Sequence variants of a minibinder against 5'-deoxynucleotidase HDDC2

Target, HDDC2: MMYVFLMHVISLRCIKLALVHDMAECIVGDIAPADNISKEEKHRQEKDAMKHLSSLLPDDMKKEVYELWEEYEHQASAEAKFVKELDQCEMILQALEYEELEKRPGRLQDFYDSTAGKFKHPEIVQLVSAIYEERESNMASQGSSSQL

Starting binder: MLRAIFRRLFFLLLLVALIFRRISAAGDDDDDDNDDDDRDSPAEAAELLRRIRRASRRRPRVPEEYLRRRFDRRNR

Predicted structure:
Amino acid sequence: MMYVFLMHVISLRCIKLALVHDMAECIVGDIAPADNISKEEKHRQEKDAMKHLSSLLPDDMKKEVYELWEEYEHQASAEAKFVKELDQCEMILQALEYEELEKRPGRLQDFYDSTAGKFKHPEIVQLVSAIYEERESNMASQGSSSQL
Amino acid sequence: MLRAIFRRLFFLLLLVALIFRRISAAGDDDDDDNDDDDRDSPAEAAELLRRIRRASRRRPRVPEEYLRRRFDRRNR
């Protein structure tokens, strides 16, 4: 019984972390879409966006939202690390979708290379393994077609 | 831009909720043993992936350039 209650609390924290992080990134993307922004400038813009967003909230929600954003940015908890792993899992899933749509398996290998070894949570590893298996099947089918 | 933002948030929320639903179900023994066969981790992960991919295909895709930009921003 205690495991079910703790899992619901942890699940809610992960959802909050994902929402807060994605909101800040979306705001910065609208304000400064250029690719030549330094890491320090990107962090400063995200921080300013979060200060503005939280100022629209009641005081108790303002504190919670900003603290969640900082927790994610610093990777300060198991929940923040899980959300980052899930975000990277979603990114390689979209890469798989583009490879299949364009019938060019293997084209986006750098997405997979960049995230290799970064998946540690057992549930995410299983999703990632399923993505890899489908991708390997796609690449094997393409290789078989072109062997002649 | 706003459509791409909503798509990413919705997809991420679905992934998180479905993953935590599996975690909650694994800790819940009040369901009988017959449900455990449908919830085995490798088969459940593959089925969840198929459902997410089917839902994702019904929605407009962001251009690959936006996926590339997101990749660069998040992996820095």
């Amino acid at each position: 019984m205690m495991y079910v209650f703790l899992m619901h609390v942890i699940s809610l924290r992960c959802i909050k972390l994902a929402l807060v992080h994605d909101m800040a990134e979306c705001i910065v993307g609208d304000i400064a879409p250029a690719d030549n922004i330094s890491k320090e400038e990107k962090h400063r813009q995200e921080k300013d966006a979060m200060k503005h967003l939280s100022s629209l909230l009641p005081d108790d929600m303002k504190k919670e939202v900003y603290e969640l954003w900082e927790e994610y940015e610093h990777q300060a908890s198991a929940e923040a690390k899980f959300v980052k792993e899930l975000d990277q899992c979603e990114m390689i899933l979209q890469a798989l979708e583009y490879e299949e749509l364009e019938k060019r398996p293997g084209r986006l290998q750098d997405f997979y290379d960049s995230t290799a070894g970064k998946f540690k949570h057992p549930e995410i590893v299983q999703l990632v393994s399923a993505i890899y298996e489908e991708r390997e099947s796609n690449m094997a089918s393409q290789g078989s077609s072109s062997q002649l | 831009m706003l459509r791409a933002i909503f798509r990413r948030l919705f997809f991420l929320l679905l992934l998180v909720a479905l993953i935590f639903r599996r975690i909650s179900a694994a800790g819940d023994d009040d369901d009988d043993d017959n449900d455990d066969d449908d919830r085995d981790s490798p088969a459940e992960a593959a089925e969840l992936l198929r459902r997410i991919r089917r839902a994702s295909r019904r929605r407009p895709r962001v251009p690959e350039e936006y996926l590339r930009r997101r990749f660069d921003r998040r992996n820095r």

All structures and binding outcomes described here were predicted by computation, and none was measured.

1. With Ser41Arg/Ala46Arg in helix 2, the binder was predicted to hold the target more tightly. Ser41 had only grazed target Gln126, whereas Arg41 lay against it and formed a salt bridge with target Glu123. Position 46 made little contact before or after. The new charge pair probably helped, although neither swap was tested alone. Both were carried forward.

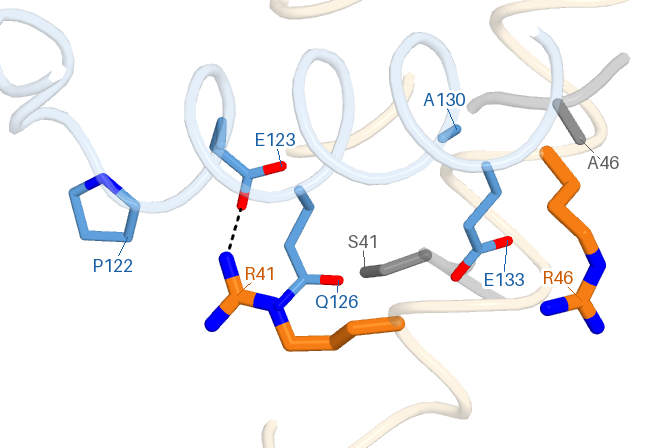
Ser41Arg/Ala46Arg, with old side chains in gray, new ones in orange, and target residues including Glu123, Gln126 and Ala130 in blue. Here and below, any dashes link polar atoms that lie close in one sampled model; only those that persist from model to model count as bonds in the text.

2. Once Val16Thr was in helix 1, predicted affinity was essentially unchanged. Valine had rested against target Ser11, while the similarly sized but polar threonine only brushed target Ser11 and Phe82. The hydroxyl offered no evident advantage, and valine stayed.

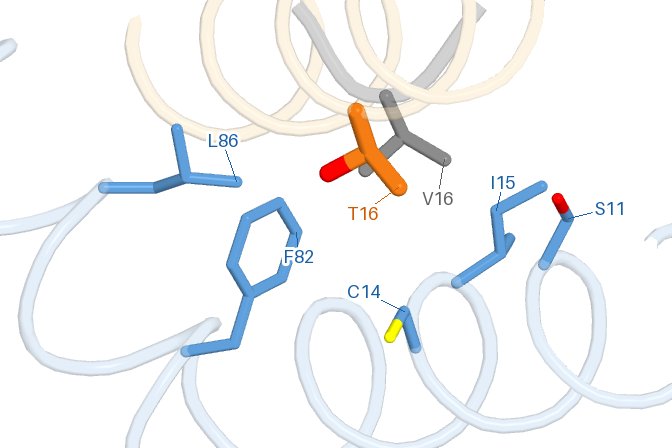
Val16Thr with target Ser11, Cys14 and Phe82.

3. Arg7Met, in helix 1, was computed to be neutral for binding. Arginine had formed salt bridges with target Glu90 and Glu97 and a hydrogen bond to target Gln94; methionine found no lasting partner. Those bonds may have been dispensable, or offset by new packing at binder Val16 and Phe20. The swap was not kept.

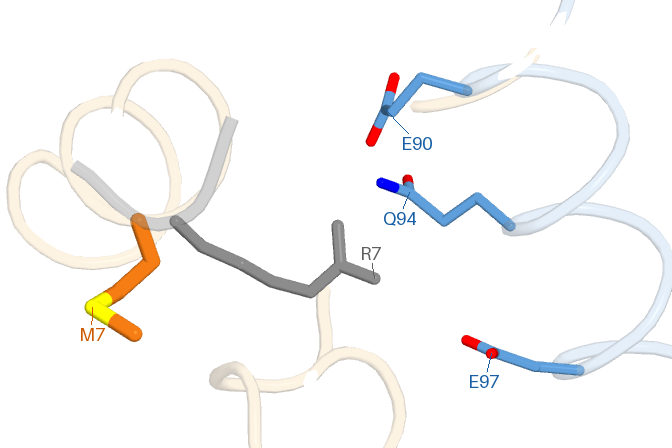
Arg7Met with target Glu90, Gln94 and Glu97.

4. The binder with Phe20Leu was a stronger predicted hit than the running best. In helix 1, phenylalanine had contacted target Met7 and His8, whereas leucine settled against target Ser11, Cys14 and Phe82. Binder Leu12, Leu15 and Val16 also gained contacts, suggesting that the smaller hydrophobic side chain let the helix seat better. The swap was retained.

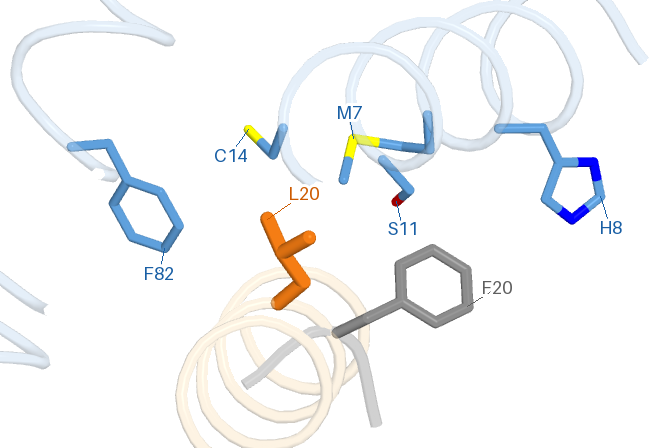
Phe20Leu with target Met7, His8, Ser11, Cys14 and Phe82.

5. The modelled interface for Gly27Tyr/Arg70Pro was worse than that of the running best. In helix 1, Tyr27 leaned on target Tyr3, which glycine had scarcely reached. In helix 3, Pro70 gave up arginine's salt bridge with target Asp87, and binder Arg74 lost its own with target Asp22. These losses, and proline's tendency to distort helices, may have outweighed the added packing. Both swaps were dropped.

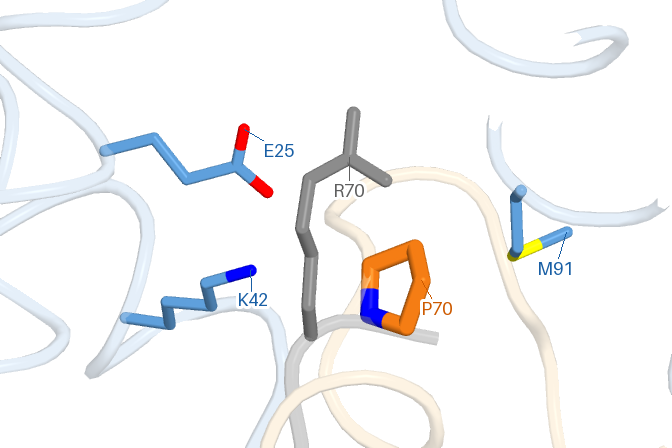
Arg70Pro with target Glu25, Lys42 and Met91, the old binder overlaid on the new pose.

6. For Leu67Arg, the prediction was sharply reduced binding. This helix 3 leucine had nestled against target Gln94, Tyr98 and Phe111, a largely aromatic patch that plausibly suits a nonpolar partner. The variant could not be placed reliably on the target, leaving no new contacts to interpret. Leucine stayed.

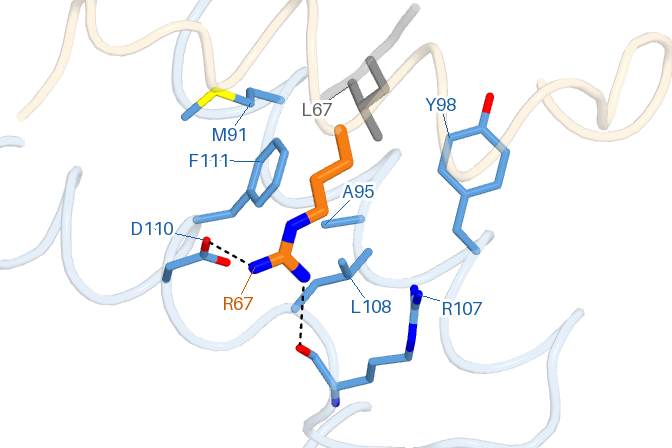
Leu67Arg with target Tyr98, Arg107 and Phe111.

7. With Val16Ile/Ser56Arg, the target was expected to be held more tightly. Ile16 kept valine's contacts with target Cys14 and Leu86 and also reached target Val83. In helix 2, Arg56 replaced serine's hydrogen bond to target Glu97 with salt bridges to target Glu90 and Glu97, and lay along target Leu93. Fuller packing, better charge pairing or both could account for the gain. The pair was carried forward.

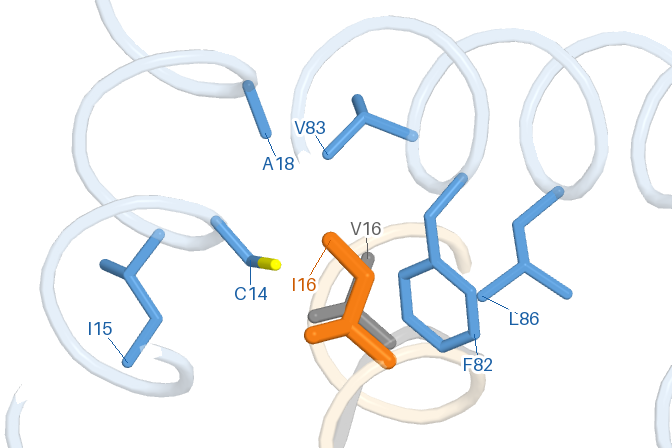
Val16Ile with target Cys14, Val83 and Leu86.

8. Once Leu13Ile was in helix 1, computed affinity remained about the same. Both isomers contacted target Ile15, so side-chain branching seemed to matter little here. The running best was unchanged.

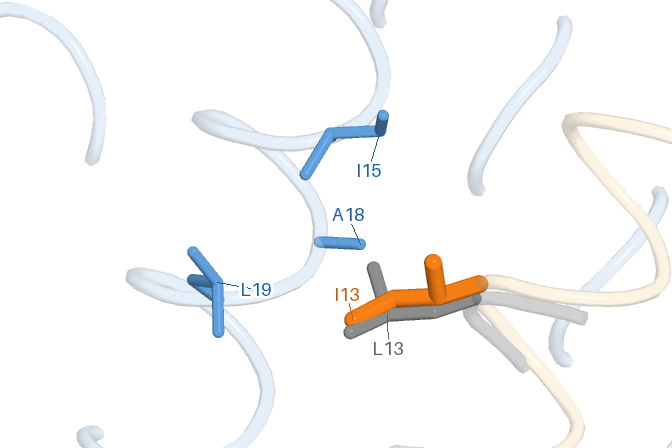
Leu13Ile with target Ile15, Ala18 and Leu19.

9. Leu9Val/Ile23Tyr, in helix 1, was predicted to be unfavorable for binding. The shorter Val9 lost leucine's contacts with target Leu19 and Asp22. Ile23 had lain against target Phe82 and His121, but the bulkier tyrosine met target Val4 and Met7 instead. The binder shifted, and its Leu12 left target Leu86 and Asp87. Either size change could have unseated the helix, and neither was kept.

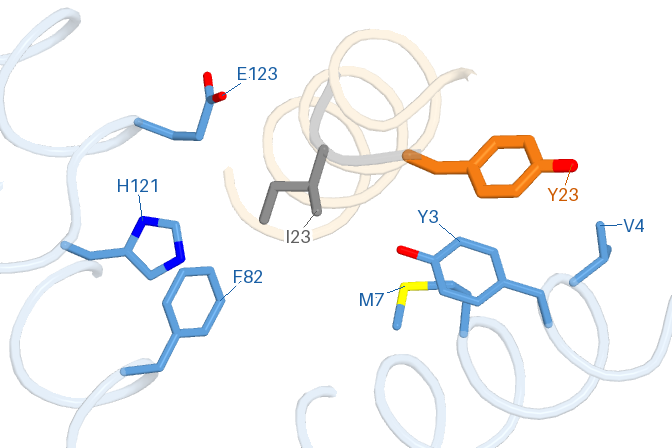
Ile23Tyr with target Val4, Met7, Phe82 and His121.

10. The binder with Ala26Arg was a stronger modelled hit than the running best. Alanine, late in helix 1, had made no stable contact, whereas arginine formed a salt bridge with target Glu123. Its length and positive charge probably let it reach and complement that carboxylate. The swap was retained.

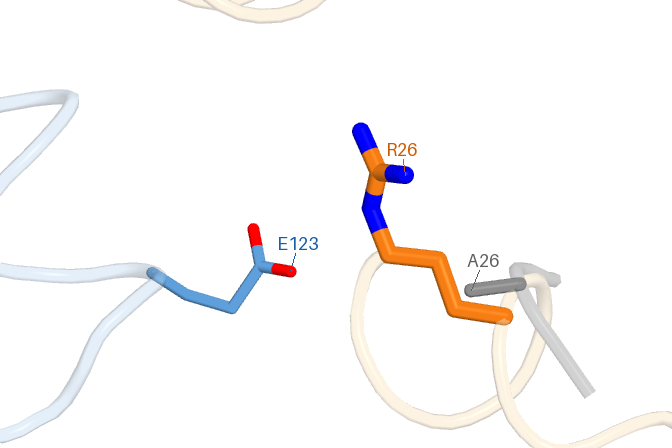
Ala26Arg with target Glu123.

11. The predicted interface for Arg76Gln was comparable to that of the running best. The binder's terminal arginine had rested on target Ala34, while glutamine only skimmed target Asn36 and Lys39. This loop contact appeared to contribute little, and the swap was not adopted.

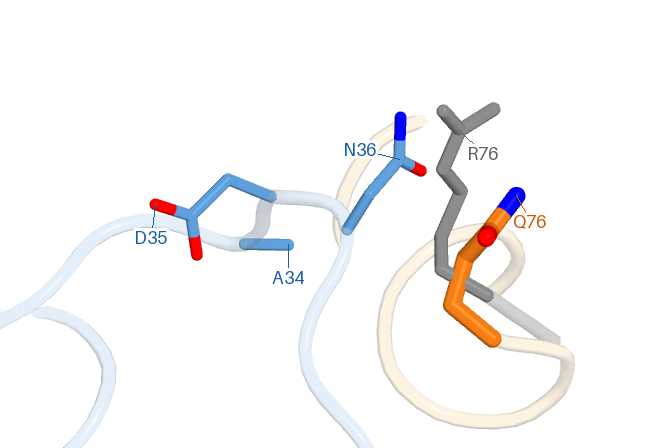
Arg76Gln with target Ala34, Asp35 and Asn36.

12. For Leu20Arg, the prediction was greatly reduced binding. Leucine had fitted among target Met7, Ser11, Cys14 and Phe82, of which arginine kept only Ser11. Placing a charge in this mostly nonpolar pocket was probably costly, and binder Arg8 also lost its salt bridge with target Glu90. Leucine stayed.

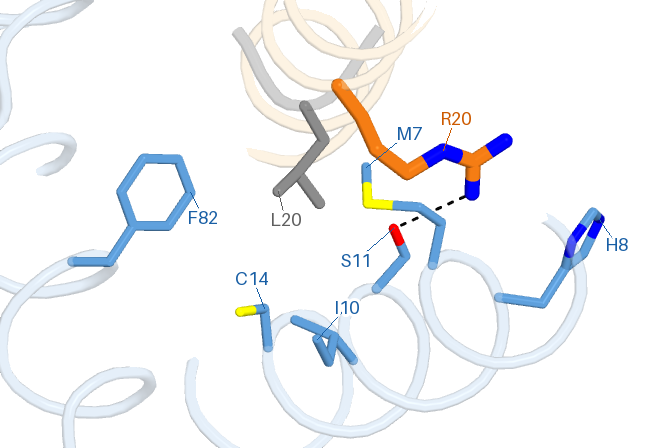
Leu20Arg with target Met7, Ser11, Cys14 and Phe82.

13. With Leu12Glu/Arg61Glu, the binder was predicted to hold the target far more weakly. Leu12, in helix 1, had contacted target Ala18, Leu86 and Asp87; glutamate still met Ala18 but brought its negative charge close to target Asp22 and Asp87. In the binder's loop, Glu61 lost arginine's contact with target Leu101. Repulsion at position 12 was a plausible cause, though not isolated. Both swaps were discarded.

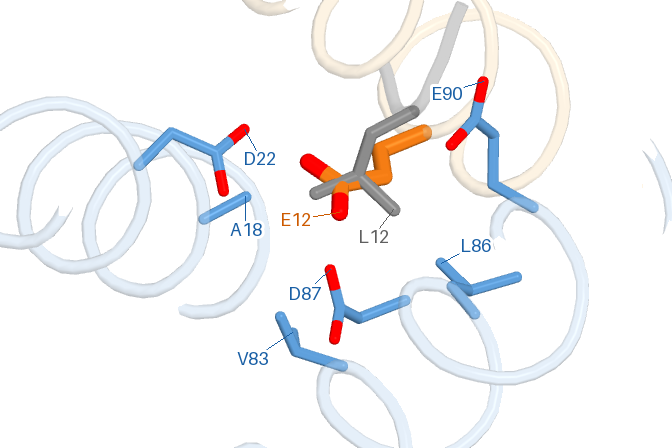
Leu12Glu with target Ala18, Asp22, Leu86 and Asp87.

14. Once Arg22Ala/Ser24Pro was in helix 1, expected affinity was much lower. Ala22 still touched target Glu123 but could not replace arginine's salt bridge. Pro24 lost serine's backbone hydrogen bond with target Tyr3 and its packing against target Tyr3 and Met7, and the binder moved. The lost bonds or a proline-induced kink could have been responsible. Neither swap was kept.

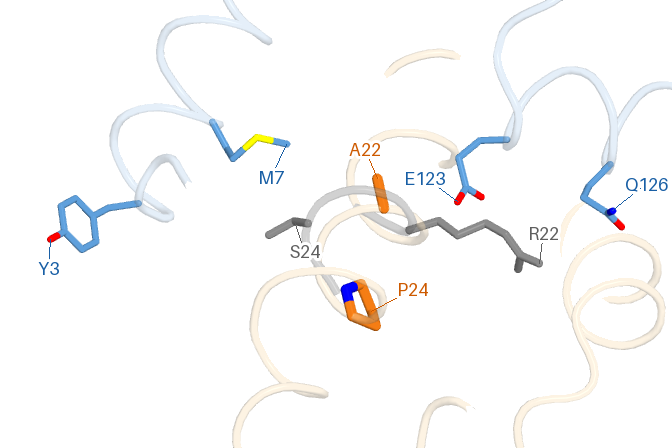
Arg22Ala/Ser24Pro with target Tyr3, Met7 and Glu123.

15. Ile19His/Arg68Val was computed to be strongly unfavorable for binding. In helix 1, Ile19 had covered target Phe82 and Leu86, whereas the more polar histidine lay against target Glu123. In helix 3, Val68 lost arginine's salt bridge with target Asp110 and most of its contact with target Phe111. Either loss may have mattered, and the pair was dropped.

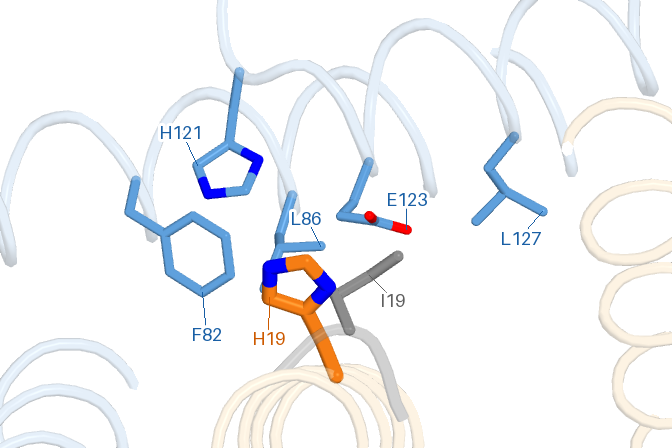
Ile19His with target Phe82, Leu86 and Glu123.

16. The binder with Leu67Arg, now in the updated sequence, was a far weaker predicted hit than the running best. Leucine had contacted target Gln94 and Tyr98, while arginine merely grazed the latter. Together with trial 6, this suggested that the patch prefers a hydrophobic side chain. The swap was again discarded.

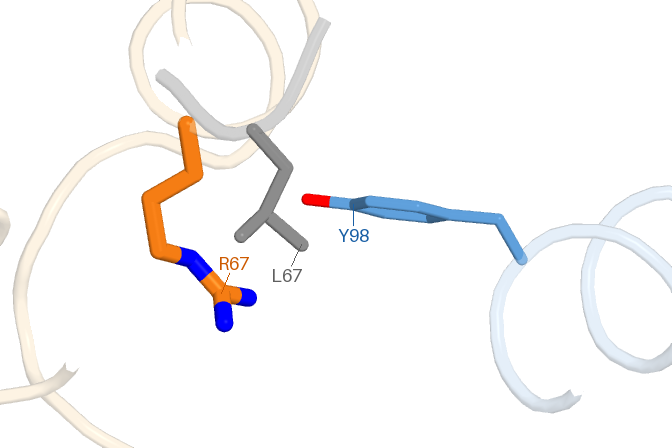
Leu67Arg with target Tyr98, the old binder overlaid on the new pose.

17. The modelled interface for Leu9Lys/Pro42Leu was about equal to that of the running best. Lys9 preserved leucine's contact with target Leu19, formed a salt bridge with target Asp22, and hydrogen-bonded to the target backbone at Ala18 and Leu19. In helix 2, Leu42 met target Ser129, whereas proline had brushed target Gln126. The contacts did not explain why these additions brought no gain. Neither swap was adopted.

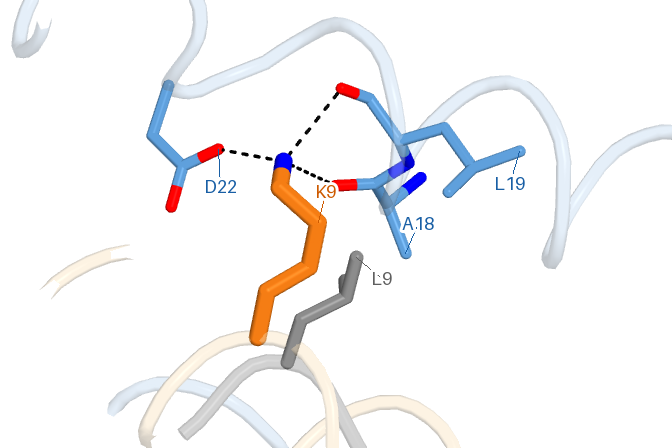
Leu9Lys with target Ala18, Leu19 and Asp22.

The best design overall carried Val16Ile/Phe20Leu/Ala26Arg/Ser41Arg/Ala46Arg/Ser56Arg. It was predicted to bind far better than the starting binder, and its interface was modelled with confidence.

Final binder: MLRAIFRRLFFLLLLIALILRRISARGDDDDDDNDDDDRDRPAEARELLRRIRRARRRRPRVPEEYLRRRFDRRNR

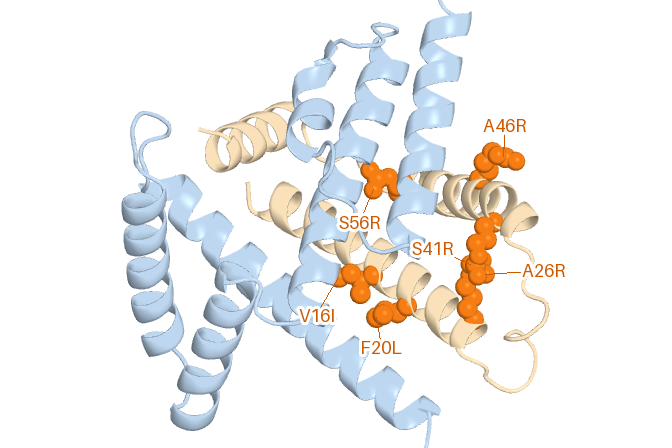
The final complex, with the target in pale blue, the binder in pale orange, and side chains that differ from the start as orange spheres.

The predictions favored an aliphatic face on helix 1, where binder Leu12, Leu15, Ile16, Ile19, Leu20 and Ile23 covered the target surface around Phe82 and Leu86. At binder position 20, leucine did better than phenylalanine and far better than arginine. Helix 3 supplied a second hydrophobic anchor, with binder Leu67 against target Tyr98 and the untested binder Phe71 against target Met91 and Phe111.

Around these anchors, the predictions favored arginines within reach of the target's acidic residues. Binder Arg22, Arg26 and Arg41 paired with target Glu123; binder Arg53 and Arg56 with target Glu97; binder Arg8 and Arg70 with target Asp22 and Asp87; and binder Arg68 with target Asp110. Binder positions 7, 13 and 76 tolerated the swaps tried.

The clearest change to avoid was arginine at binder position 20 or 67. Paired swaps also argued, less directly, against glutamate near the target's aspartates, proline within helices 1 and 3, histidine at binder position 19, and shortening binder Leu9 while enlarging Ile23.